# Side-chain changes in a minibinder against S-adenosylmethionine decarboxylase

The target is the S-adenosylmethionine decarboxylase proenzyme from Cyanophyceae.

Target sequence: MQSYPVGDTPLVPVGRHCILELYDCPTHLLNNPVFIKQALEEAAKVAKSTLLSEVTHHFEPYGVTGLALLAESHISIHTWPEYGYIAVDIFTCGEYAEPEKACKYLVQAFQASSHTLLTLPRGKLSPEIQKRLEESLVLQVAEC

Starting binder: GKEEIKKSEKKSFMKFLKEVIRVVLEYIRSLLESGDLRMASEMTEELPYIVANEIYFYEARVSQ

Predicted starting complex, target first:
Amino acid sequence: MQSYPVGDTPLVPVGRHCILELYDCPTHLLNNPVFIKQALEEAAKVAKSTLLSEVTHHFEPYGVTGLALLAESHISIHTWPEYGYIAVDIFTCGEYAEPEKACKYLVQAFQASSHTLLTLPRGKLSPEIQKRLEESLVLQVAEC
Amino acid sequence: GKEEIKKSEKKSFMKFLKEVIRVVLEYIRSLLESGDLRMASEMTEELPYIVANEIYFYEARVSQ
């Protein structure tokens, strides 16, 4: 029977949230639901995930919202063709998904002139992991 | 007018959101049928984020 030593086991995030914004994209790509569905399909493949379902909605006169449900995550996409702007959110549940690769693919697919990408760790921490994190923070504060 | 367009857009968006909820729930059911309780739990926790995110962007678009 092996006990877990505290401090020797690194904390591993259980998921990631990629916040991707694309700027100055060609308008015709952003108002094309068929193209957007195809781009989400390829993004899922690049992220090493399985696409399960896609749901899209086209706003009048411009704009598409879409959700791609993946086996380990989801991708949401919201386009403003009138501004050449896209907001993308990719949520993952597991360590082995590669959402940053999907982001890089989407930048190229939508021909964005510029973009921002922020990746945040998402903690769906077990009570055990949460307790170890809190104990680590208390020890650091006590030394100060 | 604008009021009729906004009402029609809201109805269409709500239909889209109901479909999103339906496909996520169907996946959760399939995970339970296959015995993948961990993934079923993870996807159950994702549903509120999916719904809230879609509503957030809808409200941002129609408030302009």

All structures and outcomes described here are computed predictions, and none has been measured in the laboratory.

## The second helix at the target's Thr65 and His78

The first mutant is Glu54His, on the binder's second helix, where the glutamate hydrogen-bonds to Thr65 and His78 in the target's strands. Predicted binding is improved, and this mutant becomes the incumbent, the design on which further changes are made and judged.

His54 keeps the bond to Thr65, adds one to target Ser76 and lies against Gly66, Ser76 and His78. Binder Asn53 switches its hydrogen bond from Ser76 to His78, and binder Phe16 gains contact with Gly66. A flat, polar ring probably suits this spot because it can cover the surface left open by a glycine while still making hydrogen bonds.

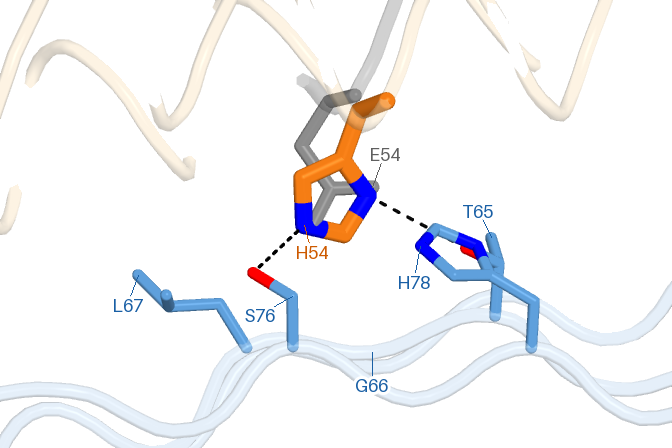
Glu54His beside target Thr65, Gly66, Ser76 and His78, with the old side chain gray, the new one orange and target residues blue. Here and below, any dashes link polar atoms that lie close in one sampled model; some don't hold up in repeat predictions, and the text doesn't count them.

## Along the first helix

Val24Leu enlarges a binder side chain that only grazes target Leu67 and Leu69. The mutant underperforms the incumbent in silico. Leucine does settle against Leu67, but binder Ile50 loses that same residue, Val23 loses target Val55, and Glu46 loses its hydrogen bond to target His74. Although binder Tyr49 gains target His17, the extra bulk seems to disturb more than it adds.

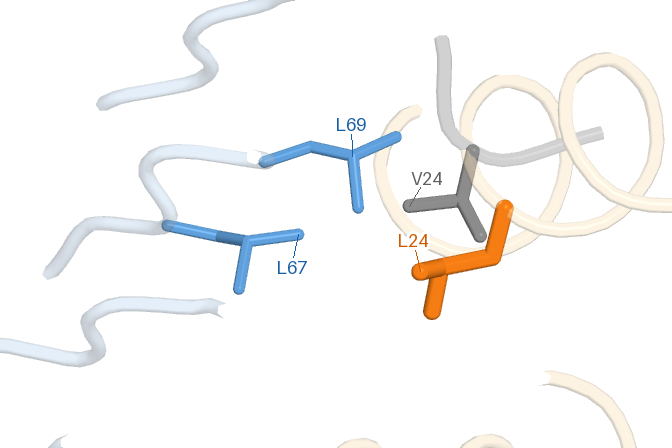
Val24Leu with target Leu67 and Leu69.

Ser8Arg alters a position early in the helix where serine has no lasting contact with the target. Predicted binding is unchanged, so the incumbent stays. Arginine finds no regular partner either, presumably because it lies outside the interface.

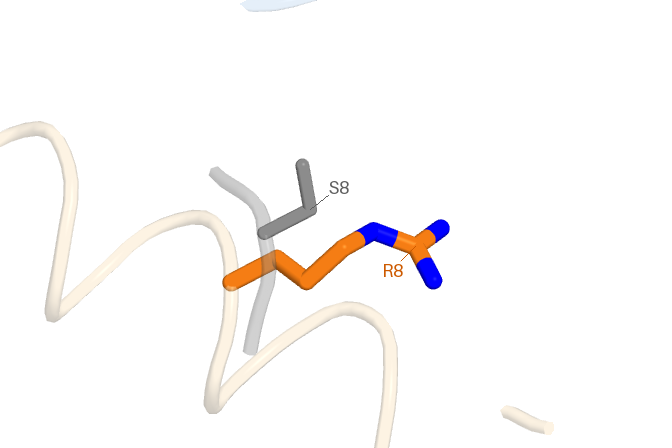
Ser8Arg, with no target residue near enough to draw.

## Near the target's Cys93

Glu42Ala trims a second-helix residue that, in the incumbent, touches target Cys93 and forms a salt bridge with target Arg122. The change is predicted to be harmless, but is not kept. Alanine still touches Cys93, which suggests that the salt bridge contributes little overall.

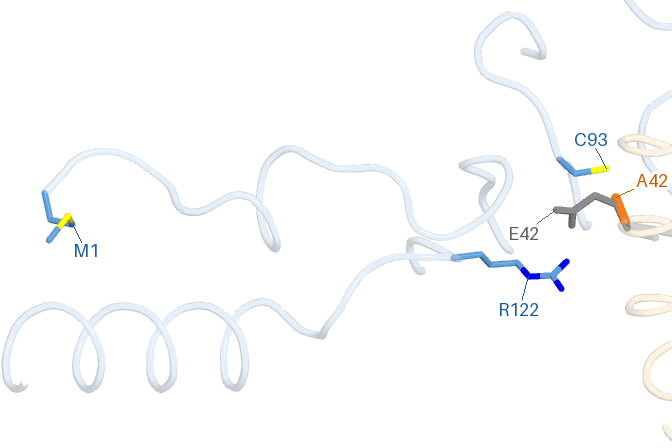
Glu42Ala with target Cys93 and Arg122.

Arg38Lys exchanges one positive side chain for another, at a binder position that brushes target Pro13 and Cys93. The predicted effect is neutral. Lysine makes no persistent contact, and there was probably little to lose.

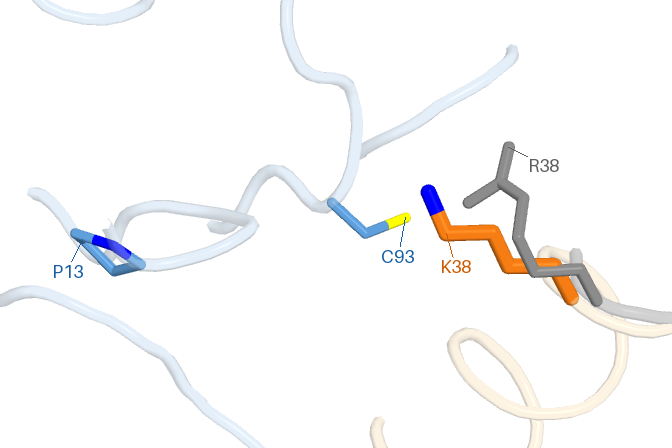
Arg38Lys near target Pro13 and Cys93.

## Around the target's Ala71 to Ser73 loop

Tyr27Met replaces a first-helix tyrosine that rests on target Leu52, Leu69 and Ala71 and hydrogen-bonds to the Ala71 backbone. This mutant is expected to be a weaker binder. Methionine retains both leucines but loses Ala71 altogether. Hydrophobic contact thus appears to be only part of the job, with the tyrosine hydroxyl also tying the helix to the loop.

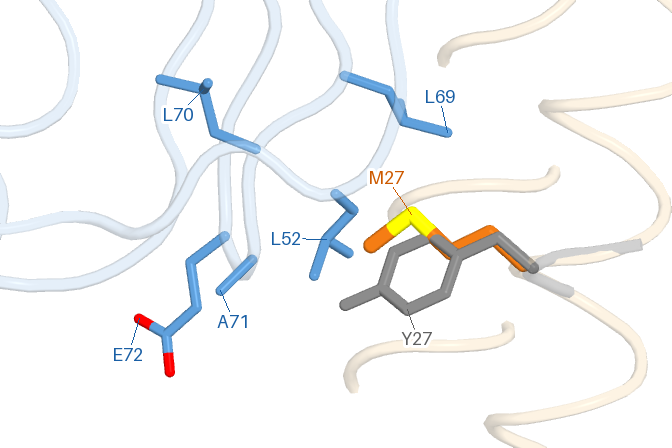
Tyr27Met with target Leu52, Leu69 and Ala71.

On the second helix, Glu46His changes a residue that lies against target His74, hydrogen-bonds to it and pairs with the charge of target Arg122. The mutant matches the incumbent in silico and is not adopted. Histidine keeps the His74 interactions and touches target Ser73 and Phe91, which may compensate for the missing salt bridge.

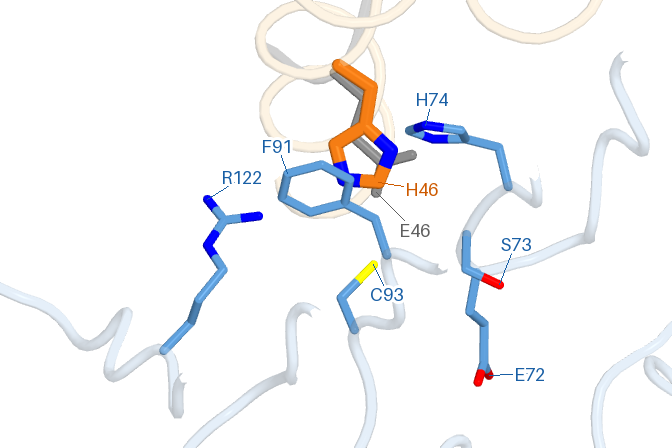
Glu46His among target Ser73, His74, Phe91 and Arg122.

Met39Gln puts a polar side chain of similar length where the binder's methionine contacts target Glu72 and Cys93. Predicted binding stays about the same. Glutamine only skims target Ala71 and Glu72, so the methionine's packing seems dispensable.

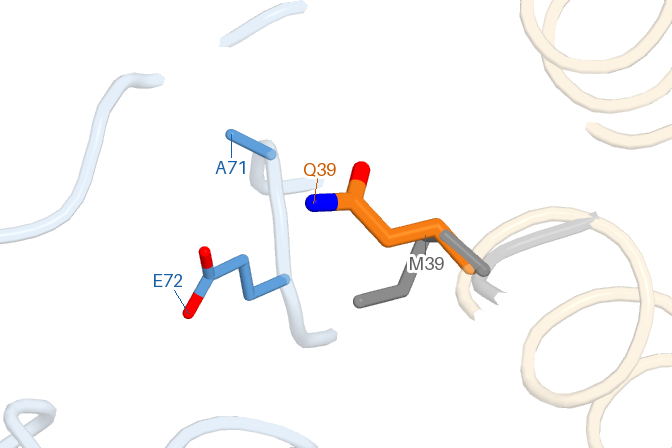
Met39Gln near target Ala71 and Glu72, with the old binder laid onto the new pose.

## The first helix at the target's Val55 and His57

Val20Phe places an aromatic ring where the binder's valine sits against target Val55 and Leu67. Predicted binding is sharply reduced. The ring keeps both contacts and reaches target Leu69, but binder Glu19 and Val23 come off Val55, and binder Phe16 trades target Gly66 for Leu67. New contacts from binder Tyr49 to target His17 and Asp89 do not make up for it. The ring is probably too large for the helix to seat as before.

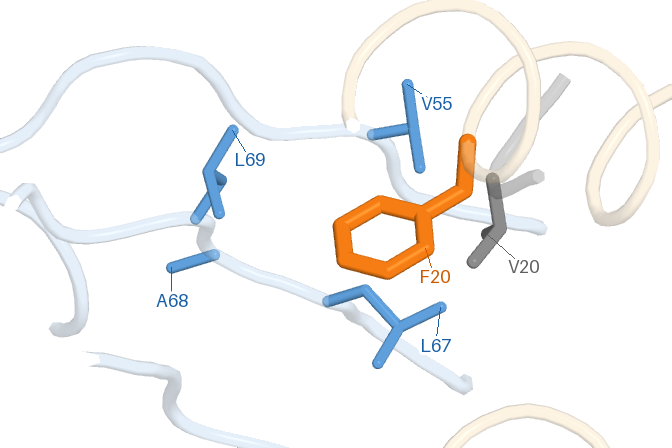
Val20Phe with target Val55, Leu67 and Leu69.

Ser12Leu adds hydrophobic bulk at a binder position in glancing contact with target His57. It makes no appreciable difference to predicted binding. Leucine's contact is just as marginal, so it likely buries little extra surface.

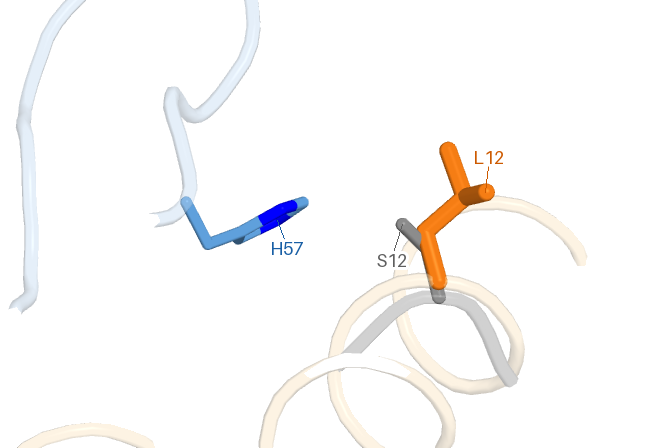
Ser12Leu near target His57.

## The target's His78, Trp80 and Ala87

Phe57His makes a ring on the binder's second helix smaller and more polar. The phenylalanine lies against target His78, Trp80 and Ala87. The predicted effect is negative. Histidine holds on to His78 and Trp80 but no longer reaches Ala87, suggesting that this patch prefers a larger, nonpolar ring.

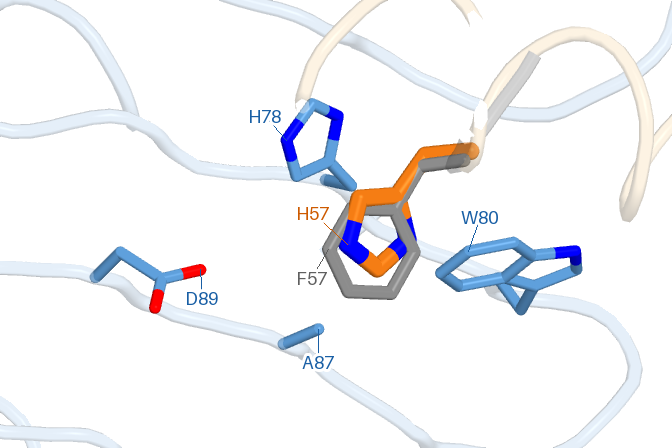
Phe57His with target His78, Trp80 and Ala87.

Phe57Gln replaces the same phenylalanine, offering those target residues a flexible amide. The change is predicted to be very harmful. The binder can no longer be placed reliably on the target, so there are no new contacts to interpret. Loss of the broad aromatic face is a plausible cause.

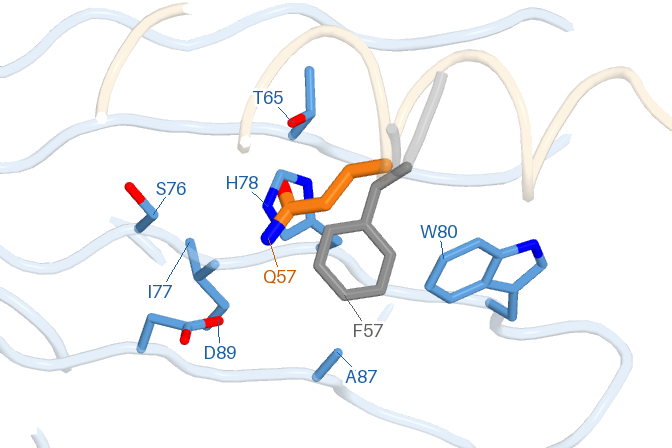
Phe57Gln laid onto the incumbent's pose, near target His78, Trp80, Ala87 and Asp89.

Phe57Ser puts a short hydroxyl side chain in place of the ring that covers target His78, Trp80 and Ala87. The mutant underperforms badly in silico, again without a trustworthy bound arrangement. Since histidine costs less than either glutamine or serine, ring packing here probably helps anchor the whole binder.

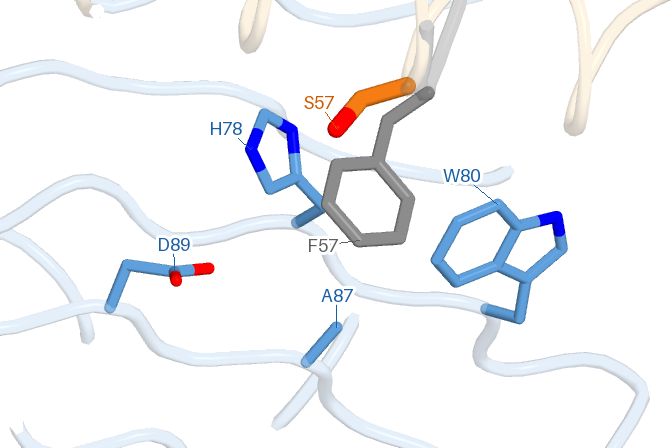
Phe57Ser laid onto the incumbent's pose, near target His78, Trp80 and Ala87.

## The target's Val55 and Phe59

Val20Ile adds a single carbon to the first-helix valine that contacts target Val55 and Leu67. Predicted binding is unchanged, and valine stays. Isoleucine keeps both partners, although binder Val23 loses Val55. Taken with Val20Phe, this suggests room for a modestly larger aliphatic group but not for a ring.

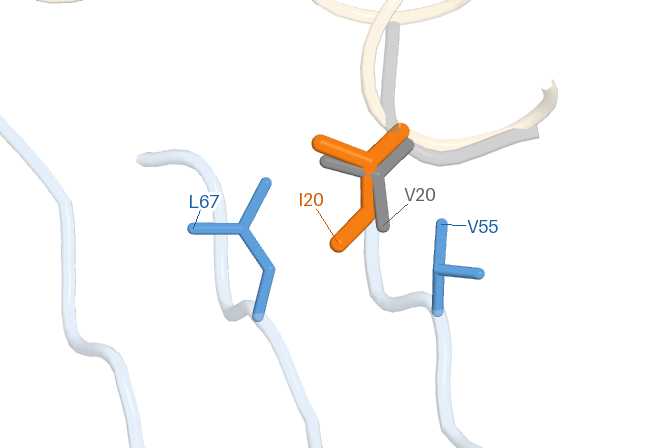
Val20Ile with target Val55 and Leu67.

Tyr58Phe removes the hydroxyl from a second-helix ring that leans on Phe59 in a target loop. The predicted effect is neutral. Phenylalanine makes the same contact, so the ring apparently suffices.

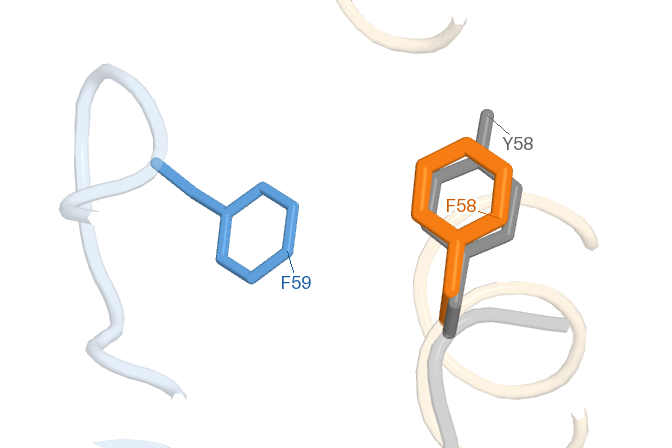
Tyr58Phe beside target Phe59.

## The second helix along the target's Asp89 to Cys93

Glu42Asp shortens the binder glutamate that touches target Cys93 and pairs with target Arg122, while preserving its charge. The mutant is level with the incumbent in silico. Aspartate keeps Cys93 and loses the salt bridge, while binder Tyr49 gains packing and a hydrogen bond with target His17. As with alanine, the ion pair looks expendable.

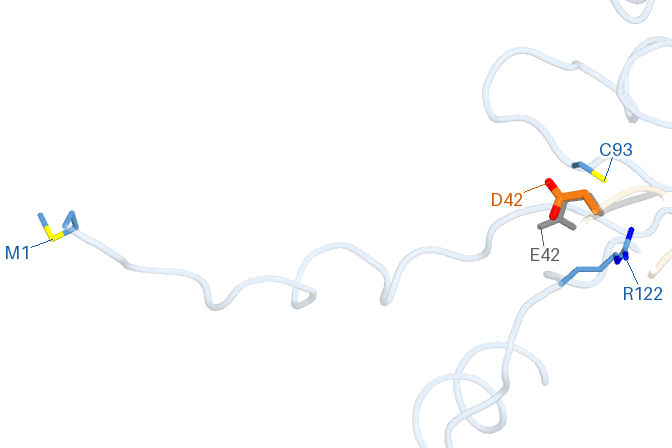
Glu42Asp with target Cys93 and Arg122.

Asn53His introduces a ring where the binder's asparagine hydrogen-bonds to target His78 and Asp89. Predicted binding holds steady, and the change is not kept. Histidine bonds to His78 and lies against target Ser76, His78 and Asp89. However, the Asp89 bond is gone, and neighbouring binder His54 loses its bond to target Thr65 and its packing against Ser76. The gains and losses may simply cancel.

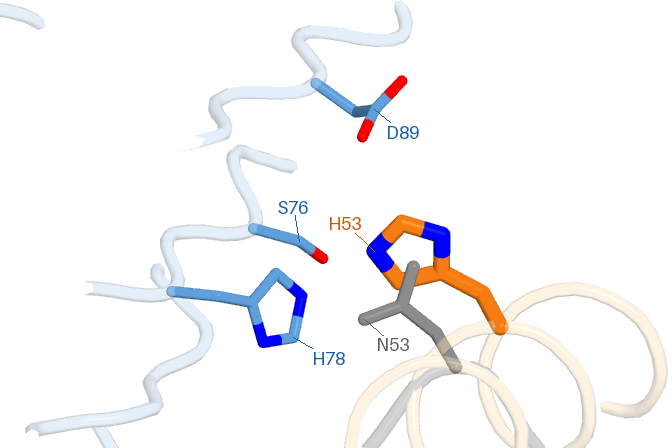
Asn53His with target Ser76, His78 and Asp89.

Glu42Ile substitutes a branched hydrocarbon for the binder glutamate that meets target Cys93 and Arg122. This mutant is expected to be a stronger binder and becomes the incumbent, with His54 retained. Isoleucine keeps Cys93 and adds target Val14. Nearby, binder Met43 gains target Ser73, and binder Glu46 loses its hydrogen bond to target His74. Removing the charge with alanine brings no benefit, so the likelier explanation is the nonpolar fit against Val14.

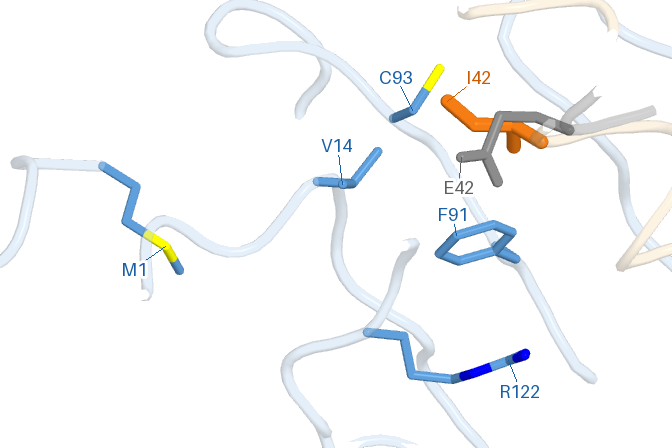
Glu42Ile among target Val14, Phe91, Cys93 and Arg122.

Ile42Met exchanges that isoleucine, seated on target Val14 and Cys93, for a longer and more flexible side chain. Predicted binding is unchanged, so isoleucine remains. Methionine gives up Val14 but touches target Ser73, Phe91, Cys93 and Cys144. Val14 itself therefore seems optional, provided a sizeable hydrophobic side chain finds surface to cover in this area.

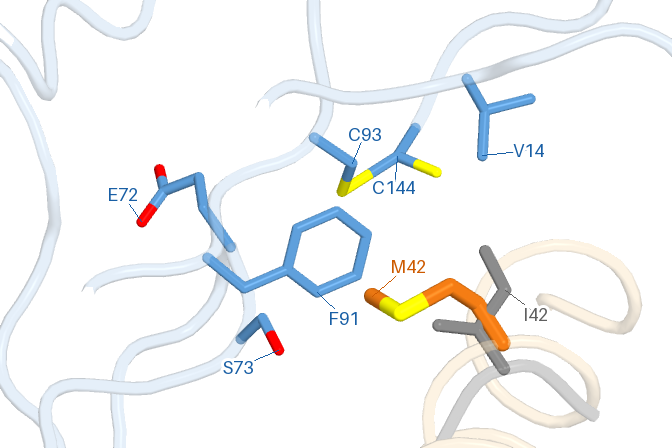
Ile42Met among target Val14, Ser73, Phe91, Cys93 and Cys144.

## The whole interface

The best design is Glu54His/Glu42Ile. It outperforms the starting binder in silico by a wide margin, and its interface is modelled with confidence.

Final binder: GKEEIKKSEKKSFMKFLKEVIRVVLEYIRSLLESGDLRMASIMTEELPYIVANHIYFYEARVSQ

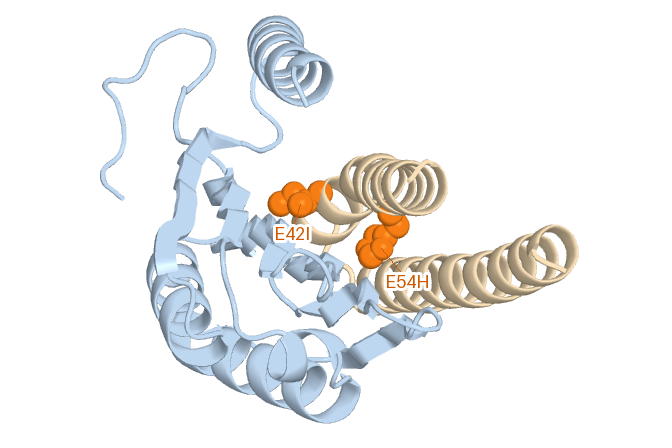
The final complex, with the target pale blue, the binder pale orange and the changed side chains, Ile42 and His54, as orange spheres.

The predictions favor two helices laid across the target's strands, with side chains closely matched in size to the surface below. On the binder's second helix, position 57 does best with phenylalanine against target His78, Trp80 and Ala87. Position 54 prefers histidine to glutamate, apparently because it combines packing with hydrogen bonds to target Thr65 and Ser76. Position 42 prefers isoleucine or methionine beside target Cys93.

On the first helix, the predictions favor valine or isoleucine at position 20, valine over leucine at 24, and a tyrosine at 27 that reaches the backbone of target Ala71. Binder Phe16, Ile50 and Arg61 also sit in the modelled interface, though no mutant tests them directly.

The changes to avoid are those that crowd the first helix against target Val55 and Leu67, give up the contact with Ala71, or put a smaller, polar residue at binder position 57. The substitutions tried at binder positions 8, 12, 38, 39, 46, 53 and 58 are tolerated without predicted gain, and neither salt bridge to target Arg122 appears essential on its own. A new contact is best judged together with what the neighbouring residues lose to make room for it.